Student: The target is an RNA 2',3'-cyclic phosphodiesterase from Bacillota: MRAFIGMDFDKGLKDELNGIQKVLKINSKKGNWVPSSNFHITLKFLGDISEEQVDAIDRIIKSAVVNTSPLSITLDKLGYFNIRSNQYGVIWIGIKGEMMKLNAIYGIIEKEMKVIGFPKEKRKLTPHITLGRRVILDLPFSQLREQVDHELGKEFLLDNLTLMKSEEIMRKRVYTPIKSYKFNKILEKNHR

The starting binder is a nanobody, numbered sequentially along its chain: QVQLQESGGGLVQAGGSLRLSCAASGSSISDYNVGWYRQAPGKQRELVAAIYNDGSTNYANSVKGRFTISRDNAANTVYLQMNSLKPEDTAVYYCNVTDEPFFNDDGGYWGQGTQVTVSS

In silico complex, binder last:
């Protein structure tokens, strides 16, 4: 089965992202838009994995989340990967907040997955939430970013790693959680 | 948009070499992240080599040290040099271009594939 390790979102964050995506859609001539149910952050794509690999991956993710508390994040600015003529390859929205915690758990996943035969990614993680692919905008990107910036600032909690199955069903990309792994809820609250 | 044409496949004896080509039209291939994938009979498609738009490369462990991916901007072509070929390298080889910064076969453009057969 094809799979990846990522972070899934609750309905509230998916609804927020859907609202931002609607602003993109209204301002676009073309695009392949990510369905709201598919919004996520990818940490590591695994390609095709066997049931034996799923068992090994299960142990790795369980070990990785045991000492990780939920991450407080906010949505950050719109970004893109690649542009050719007037087509944006990927339009995404970033995150900011507890990035040191995110990078720490990413480092554990990369290290342990290498031990079981998955190549270590050499490039630095760019945490992002894909909204659309092969997008042709009706306006300059900077103006679109300004329109979206009004929607930003709300705080969200990322509380899981999820092993996600990736399938093409009836020409649609469908992501199905194989297993979700909650972060440790040991919370230290600062009273002021 | 971009069209990809693979070539250079064929029949080769174990220990031999082949050079695969992925020629692009409609866009500059240097603007993409380019992956060579392979699919053996009865198996899933797997990434074997990648070259990113910044020129960095990555390889599957099964081909590391034997395969080399490279880009020729003048020819608008990405190559896969395959040395020390083994029967287990037998597969259809596909070129994929994507805007994603990771190994990802969920998007982008695919070529039609080229057959590589390695006899013992």
């Amino acid at each position: 089965m094809r799979a990846f390790i990522g972070m899934d979102f609750d309905k509230g964050l998916k609804d927020e992202l859907n609202g931002i995506q609607k602003v993109l859609k209204i301002n676009s001539k073309k695009g392949n838009w990510v369905p709201s149910s598919n919004f996520h952050i990818t940490l590591k794509f695994l390609g095709d994995i066997s049931e034996e690999q799923v068992d090994a991956i299960d142990r790795i993710i369980k070990s990785a989340v045991v000492n990780t508390s939920p991450l407080s994040i906010t949505l950050d600015k719109l970004g893109y990967f690649n542009i050719r003529s007037n087509q944006y390859g990927v339009i995404w929205i970033g995150i900011k907040g507890e990035m040191m915690k995110l990078n720490a758990i990413y480092g554990i996943i990369e290290k342990e997955m290498k031990v079981i035969g998955f190549p270590k990614e050499k490039r630095k993680l760019t945490p992002h939430i894909t909204l659309g692919r092969r997008v042709i905008l009706d306006l300059p990107f900077s103006q679109l970013r300004e329109q979206v910036d009004h929607e930003l600032g709300k705080e969200f909690l990322l509380d899981n790693l999820t092993l996600m199955k990736s399938e093409e069903i009836m020409r649609k990309r469908v992501y199905t959680p194989i297993k979700s792994y909650k972060f440790n809820k040991i919370l230290e609250k600062n009273h002021r | 948009q971009v069209q990809l044409q693979e070539s250079g496949g064929g029949l080769v004896q174990a220990g031999g070499s082949l050079r695969l080509s992925c020629a692009a039209s409609g866009s500059s291939i240097s603007d993409y992240n380019v992956g060579w994938y392979r699919q053996a009979p009865g198996k899933q498609r797997e990434l074997v080599a990648a070259i990113y738009n910044d020129g960095s490369t990555n390889y599957a462990n099964s081909v590391k040290g034997r395969f080399t991916i490279s880009r020729d901007n003048a020819a608008n072509t990405v190559y896969l040099q395959m040395n020390s070929l083994k029967p287990e390298d037998t597969a259809v080889y596909y070129c994929n271009v994507t805007d994603e910064p990771f190994f990802n076969d969920d998007g982008g453009y695919w070529g039609q594939g080229t057959q590589v057969t390695v006899s013992s």

What is the site like?

Tutor: It is rich in arginine. The target presents R2, R84, R123, R133, R134 and R173, along with aromatic F45 and F81, and the nanobody meets it mainly through CDR3. All the complexes here are computer models, so the outcomes are predictions too, not measurements.

Student: Take D106L, in the binder's CDR3. The aspartate forms a salt bridge with target R173 and hydrogen bonds with S166 and Y175. What happens?

Tutor: The modelled interaction gets much weaker, and the mutant has no reliable placement. Leucine is similar in size but offers neither charge nor hydrogen bonding, which this polar pocket probably needs.

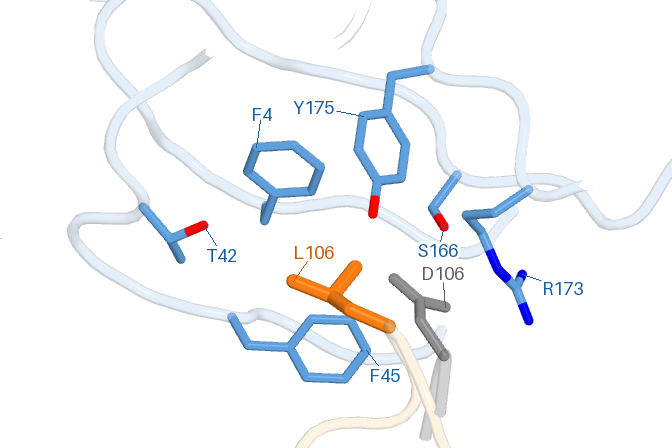
D106L near target S166, R173 and Y175, with the old side chain gray, the new one orange and target residues blue. In every panel, a dashed line is a polar contact in that particular model; the description keeps to bonds found in a majority of the models.

Student: What about Y32Q + D106G? Y32, in CDR1, lies against target R84 and hydrogen bonds to it, and D106 has the same partners as before.

Tutor: The pair is predicted to impair binding, and the pose is uncertain. Losing the carboxylate again may matter, but so may losing the ring beside R84.

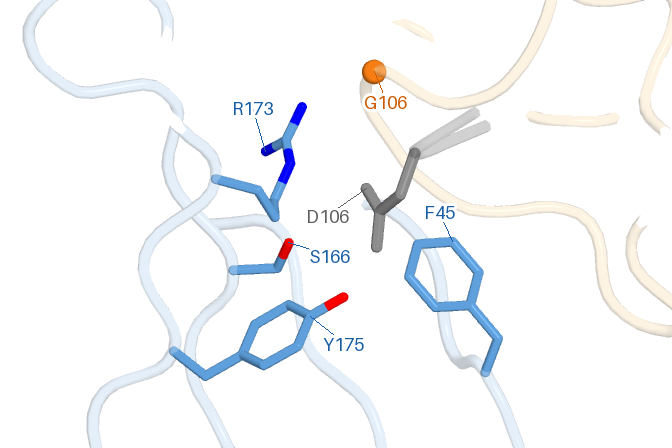
D106G with target F45, S166, R173 and Y175.

Student: And F103P? That CDR3 phenylalanine only grazes target F45.

Tutor: It is predicted to improve binding, and this becomes the working design. Proline also just grazes F45. Binder L47 gains contact with target P119, while binder N53 loses its hydrogen bond to N82. The ring was apparently contributing little, and proline may steady the loop in a useful shape.

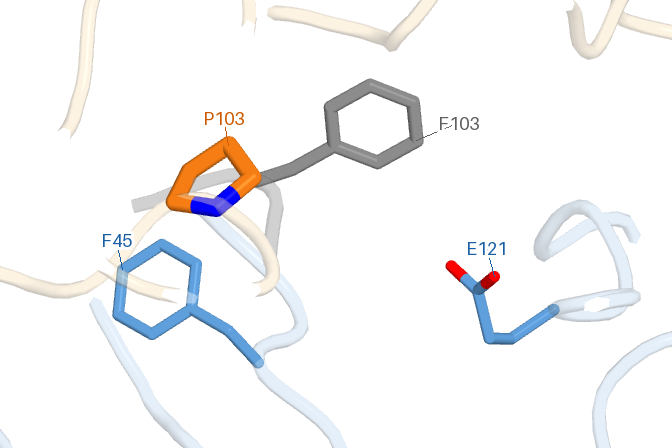
F103P with target F45 and E121.

Student: On that design, consider Y52F + D99G. Y52, in CDR2, hydrogen bonds to target E121 and rests on R123. D99, in CDR3, pairs with R84, hydrogen bonds to N82 and touches G89.

Tutor: Predicted binding diminishes sharply, with no dependable pose. Glycine removes a well-connected carboxylate, which seems the larger loss, though the missing tyrosine hydroxyl could contribute.

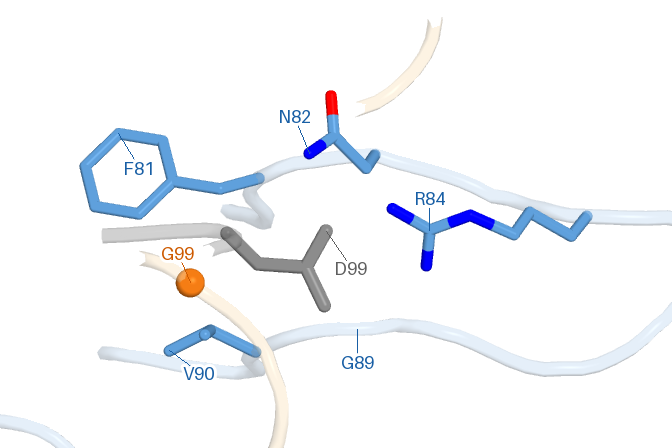
D99G laid onto the earlier design's pose, near target N82, R84 and G89.

Student: How does D31Y + Y52R fare? D31, in CDR1, hydrogen bonds to target N82 through its backbone, and Y52 still meets E121 and R123.

Tutor: Here the modelled interaction is far weaker, and the binder's position is unresolved. An acid disappears near R84 and a positive charge arrives near R123, so either change could be a poor electrostatic match.

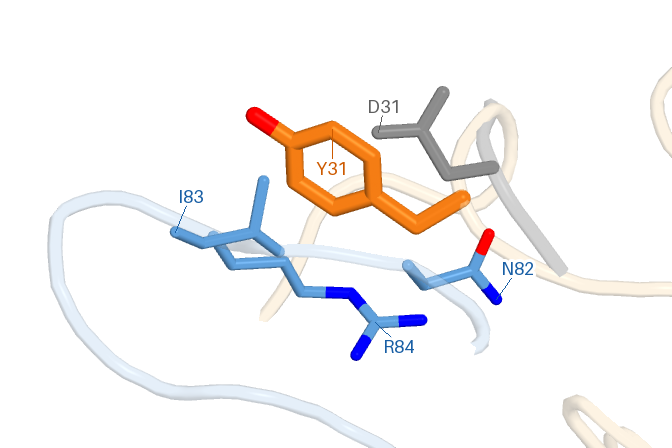
D31Y laid onto the earlier design's pose, beside target N82, I83 and R84.

Student: Suppose we take Y52F + Y109E. Besides Y52's contacts with E121 and R123, there is a hydrogen bond from Y109, in CDR3, to target R134.

Tutor: That is predicted to impair binding severely. F52 stays against R123 but cannot bond to E121, and E109 finds no lasting partner. Binder D31 now meets R84 and N53 regains N82, without making up the loss. Adding an acid near arginines evidently does not guarantee a salt bridge.

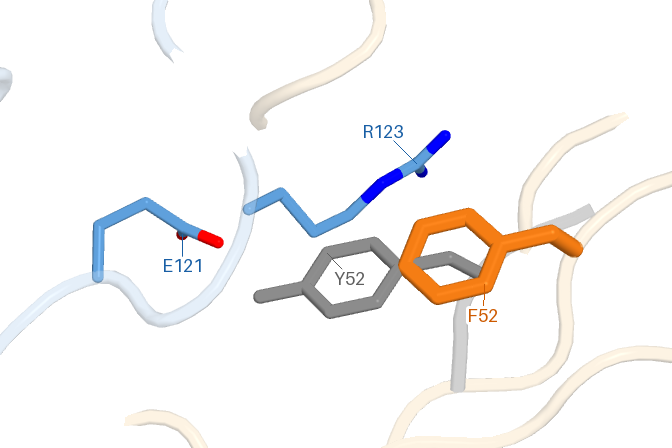
Y52F with target E121 and R123.

Student: What of F102I alone? This CDR3 residue only brushes target R123.

Tutor: The modelled interaction weakens greatly, leaving no trustworthy pose. So light a contact does not explain that. Perhaps the branched side chain disturbs the loop in this particular design.

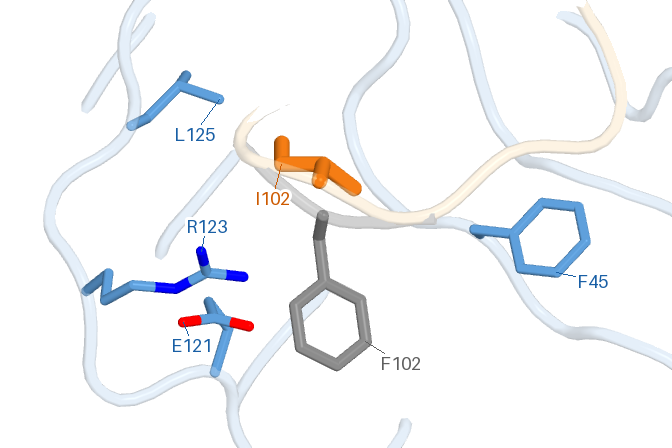
F102I with target F45, E121, R123 and L125.

Student: Then there is E100S + P103V, both in CDR3. E100 forms a salt bridge with target R133, hydrogen bonds to H128 and T130, and touches V90. P103 grazes F45.

Tutor: Together they are predicted to diminish binding. S100 only skims F81 and V90, and V103 has no consistent contact. Binder D105 picks up R133, and D31 and D99 add contacts with R84 and N82, respectively. Still, serine seems too short to replace glutamate's network, and losing proline may also cost something.

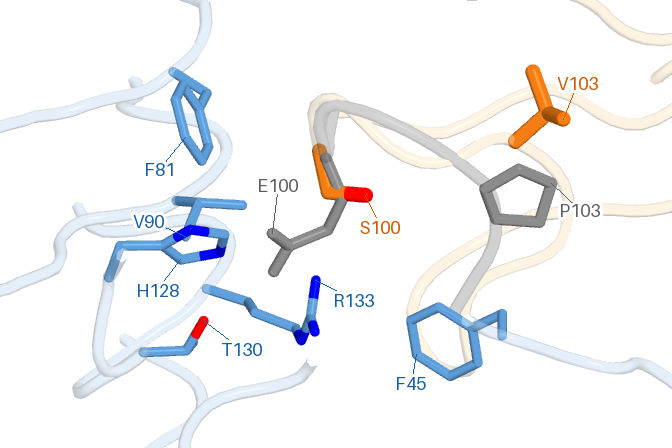
E100S + P103V near target F45, H128, T130 and R133.

Student: How about G107F + Y109I, also in CDR3? G107 makes faint contact with target R133 and R134, and Y109 hydrogen bonds to R134.

Tutor: This mutant is predicted to boost binding and takes over as the working design. The pose shifts: F107 lies against R133 and R173, while I109 only brushes R134. Binder D106 gains a backbone hydrogen bond to R173, and D31 and N53 engage R84 and N82. The binder's Y52 bond to E121 goes, as do its Q44 and L47 contacts with I49 and P119. An aromatic face suits arginine's flat, charged end, so F107 plausibly helps, although the two changes cannot be separated.

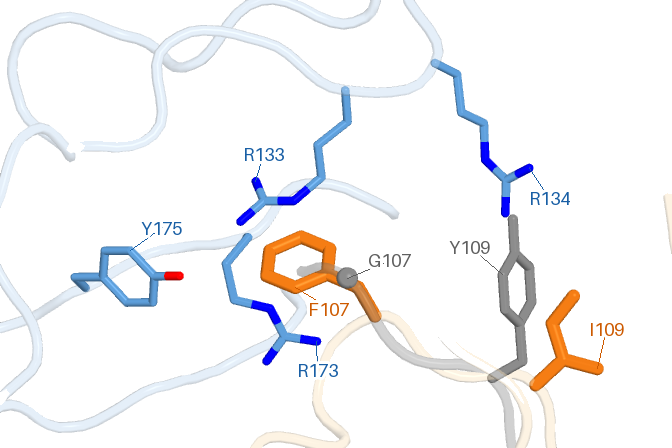
G107F + Y109I with target R133, R134, R173 and Y175.

Student: From there, what does F102N + F107Y do? F102 now grazes target E121, and F107 sits against R133 and R173.

Tutor: The modelled interaction gets weaker. Y107 keeps both arginines and hydrogen bonds to Y175, and N102 lightly touches E121 and R123. Binder Y52, N58 and P101 gain hydrogen bonds too, but D31 leaves R84 and D106 loses its backbone bond to R173. The new bonds may not repay the cost of taking polar groups out of water.

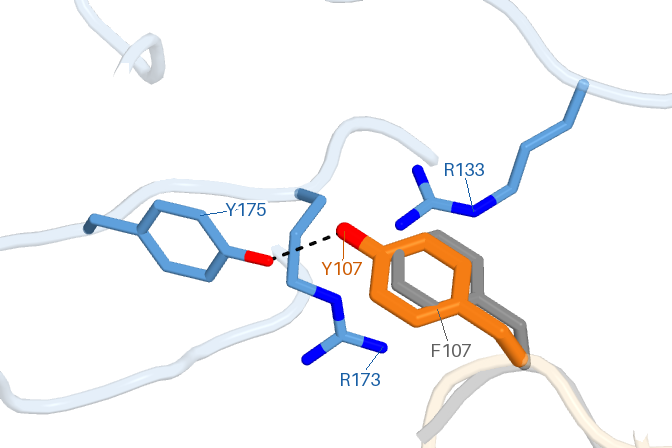
F107Y with target R133, R173 and Y175.

Student: And Y59F + F107I? Y59, in CDR2, is in marginal contact with target K122, while F107 has its two arginines.

Tutor: A large drop in binding is predicted. F59 skims P119, and I107 keeps R133 but loses R173. A branched side chain probably cannot span the arginines as a ring does, though Y59F may share the blame.

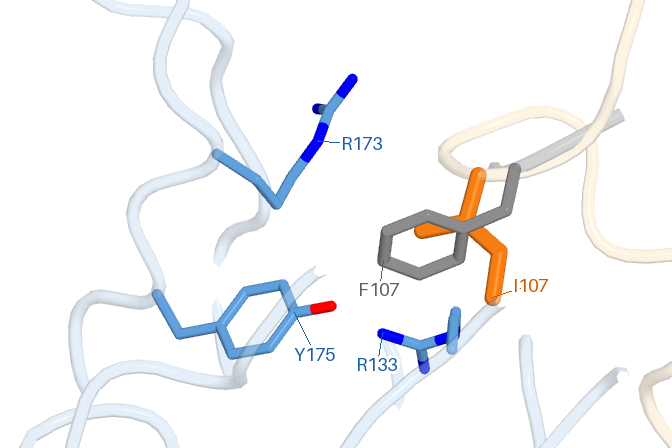
F107I with target R133, R173 and Y175.

Student: What happens with Y32W + T98L? Y32 rests against target R84, and T98, in CDR3, just reaches N82.

Tutor: They are predicted to impair binding heavily, and no clear pose emerges. Both add bulk around N82 and R84, so crowding is a possible cause.

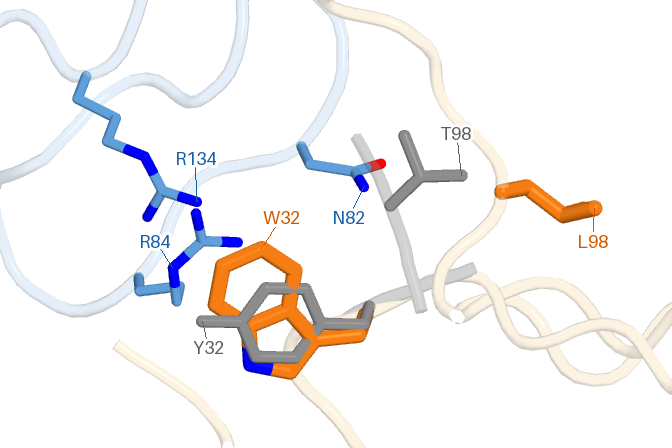
Y32W + T98L laid onto the earlier design's pose, with target N82, R84 and R134.

Student: Take E100R by itself. The glutamate forms a salt bridge with target R133.

Tutor: The modelled interaction becomes far weaker, with no settled placement. An attractive pair is replaced by like charges, which likely repel. This fits the earlier suggestion that position 100 needs its acid.

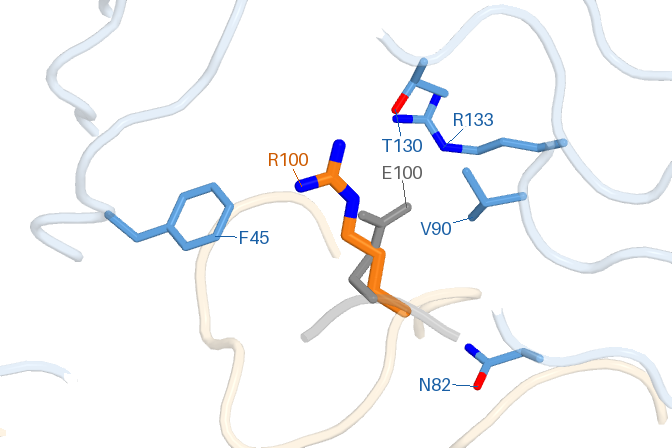
E100R near target V90, T130 and R133.

Student: What about D99E + F107Y? D99 pairs with target R84, bonds to N82 and touches G89, and F107 lies on R133 and R173.

Tutor: This combination is predicted to diminish binding. E99 keeps R84 and also pairs with R134, but loses the hydrogen bond to N82, as does binder N53. Y107 bonds to R133 and Y175 while leaving R173, and D106 again loses its backbone bond there. The longer acid and the added hydroxyl may each nudge the loop out of register.

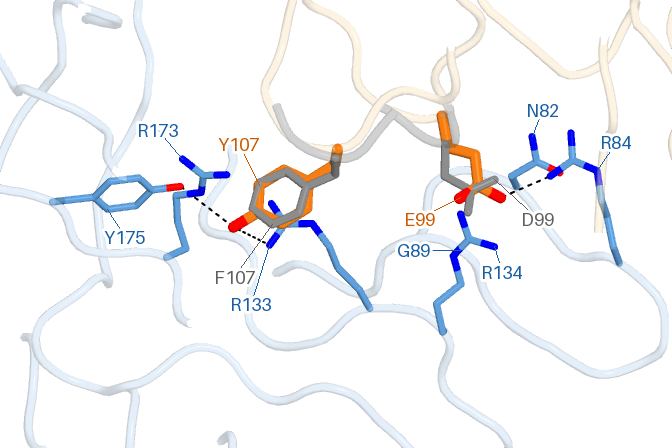
D99E + F107Y near target N82, R84, R133, R134, R173 and Y175.

Student: And S30G + F102I? S30, in CDR1, has no persistent target contact, and F102 grazes target E121.

Tutor: The modelled interaction gets stronger, making this the working design. G30 stays clear of the target and I102 still grazes E121, so contacts do not explain the gain. F102I alone was strongly unfavorable earlier. The difference could come from S30G or from the intervening changes at 107 and 109.

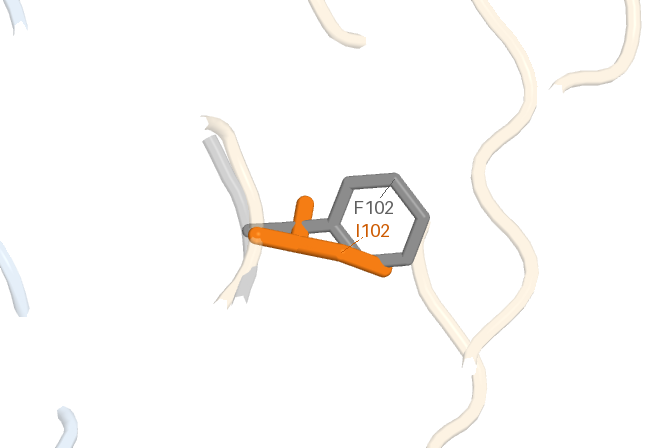
F102I, with no target residue close enough to be drawn.

Student: Which design is best overall?

Tutor: That one, carrying S30G + F102I + F103P + G107F + Y109I. It is predicted to bind far better than the start, though confidence in its interface is only moderate. Its sequence is: QVQLQESGGGLVQAGGSLRLSCAASGSSIGDYNVGWYRQAPGKQRELVAAIYNDGSTNYANSVKGRFTISRDNAANTVYLQMNSLKPEDTAVYYCNVTDEPIPNDDFGIWGQGTQVTVSS

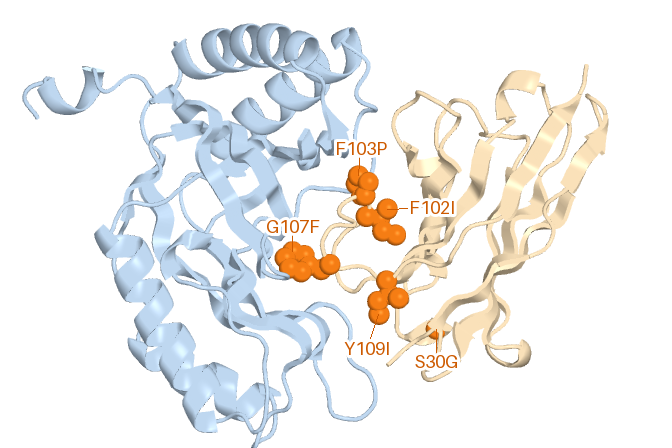
The whole final complex, with the target pale blue, the binder pale orange and side chains that differ from the start as orange spheres.

Student: So what does this target want from a binder?

Tutor: The predictions favor well-placed CDR3 acids facing its arginines: binder D99 at target R84 and N82, E100 at R133, D105 at R2, and D106 at R2, R173 and S166. They also favor aromatic rings against arginines, with Y32 at R84, Y52 at R123 and phenylalanine at 107 across R133 and R173. Binder P101 rests on F81, and proline suits 103, probably by shaping the loop.

They disfavor removing or reversing the charge at 100 or 106. Mutants that resize D99, add bulk at 32 and 98, or put tyrosine or isoleucine at 107 also fare worse, although each of those changes comes with another. Extra hydrogen bonds or salt bridges do not assure a predicted gain, and even a position with little contact, such as 102, needs judging in the context of the whole design.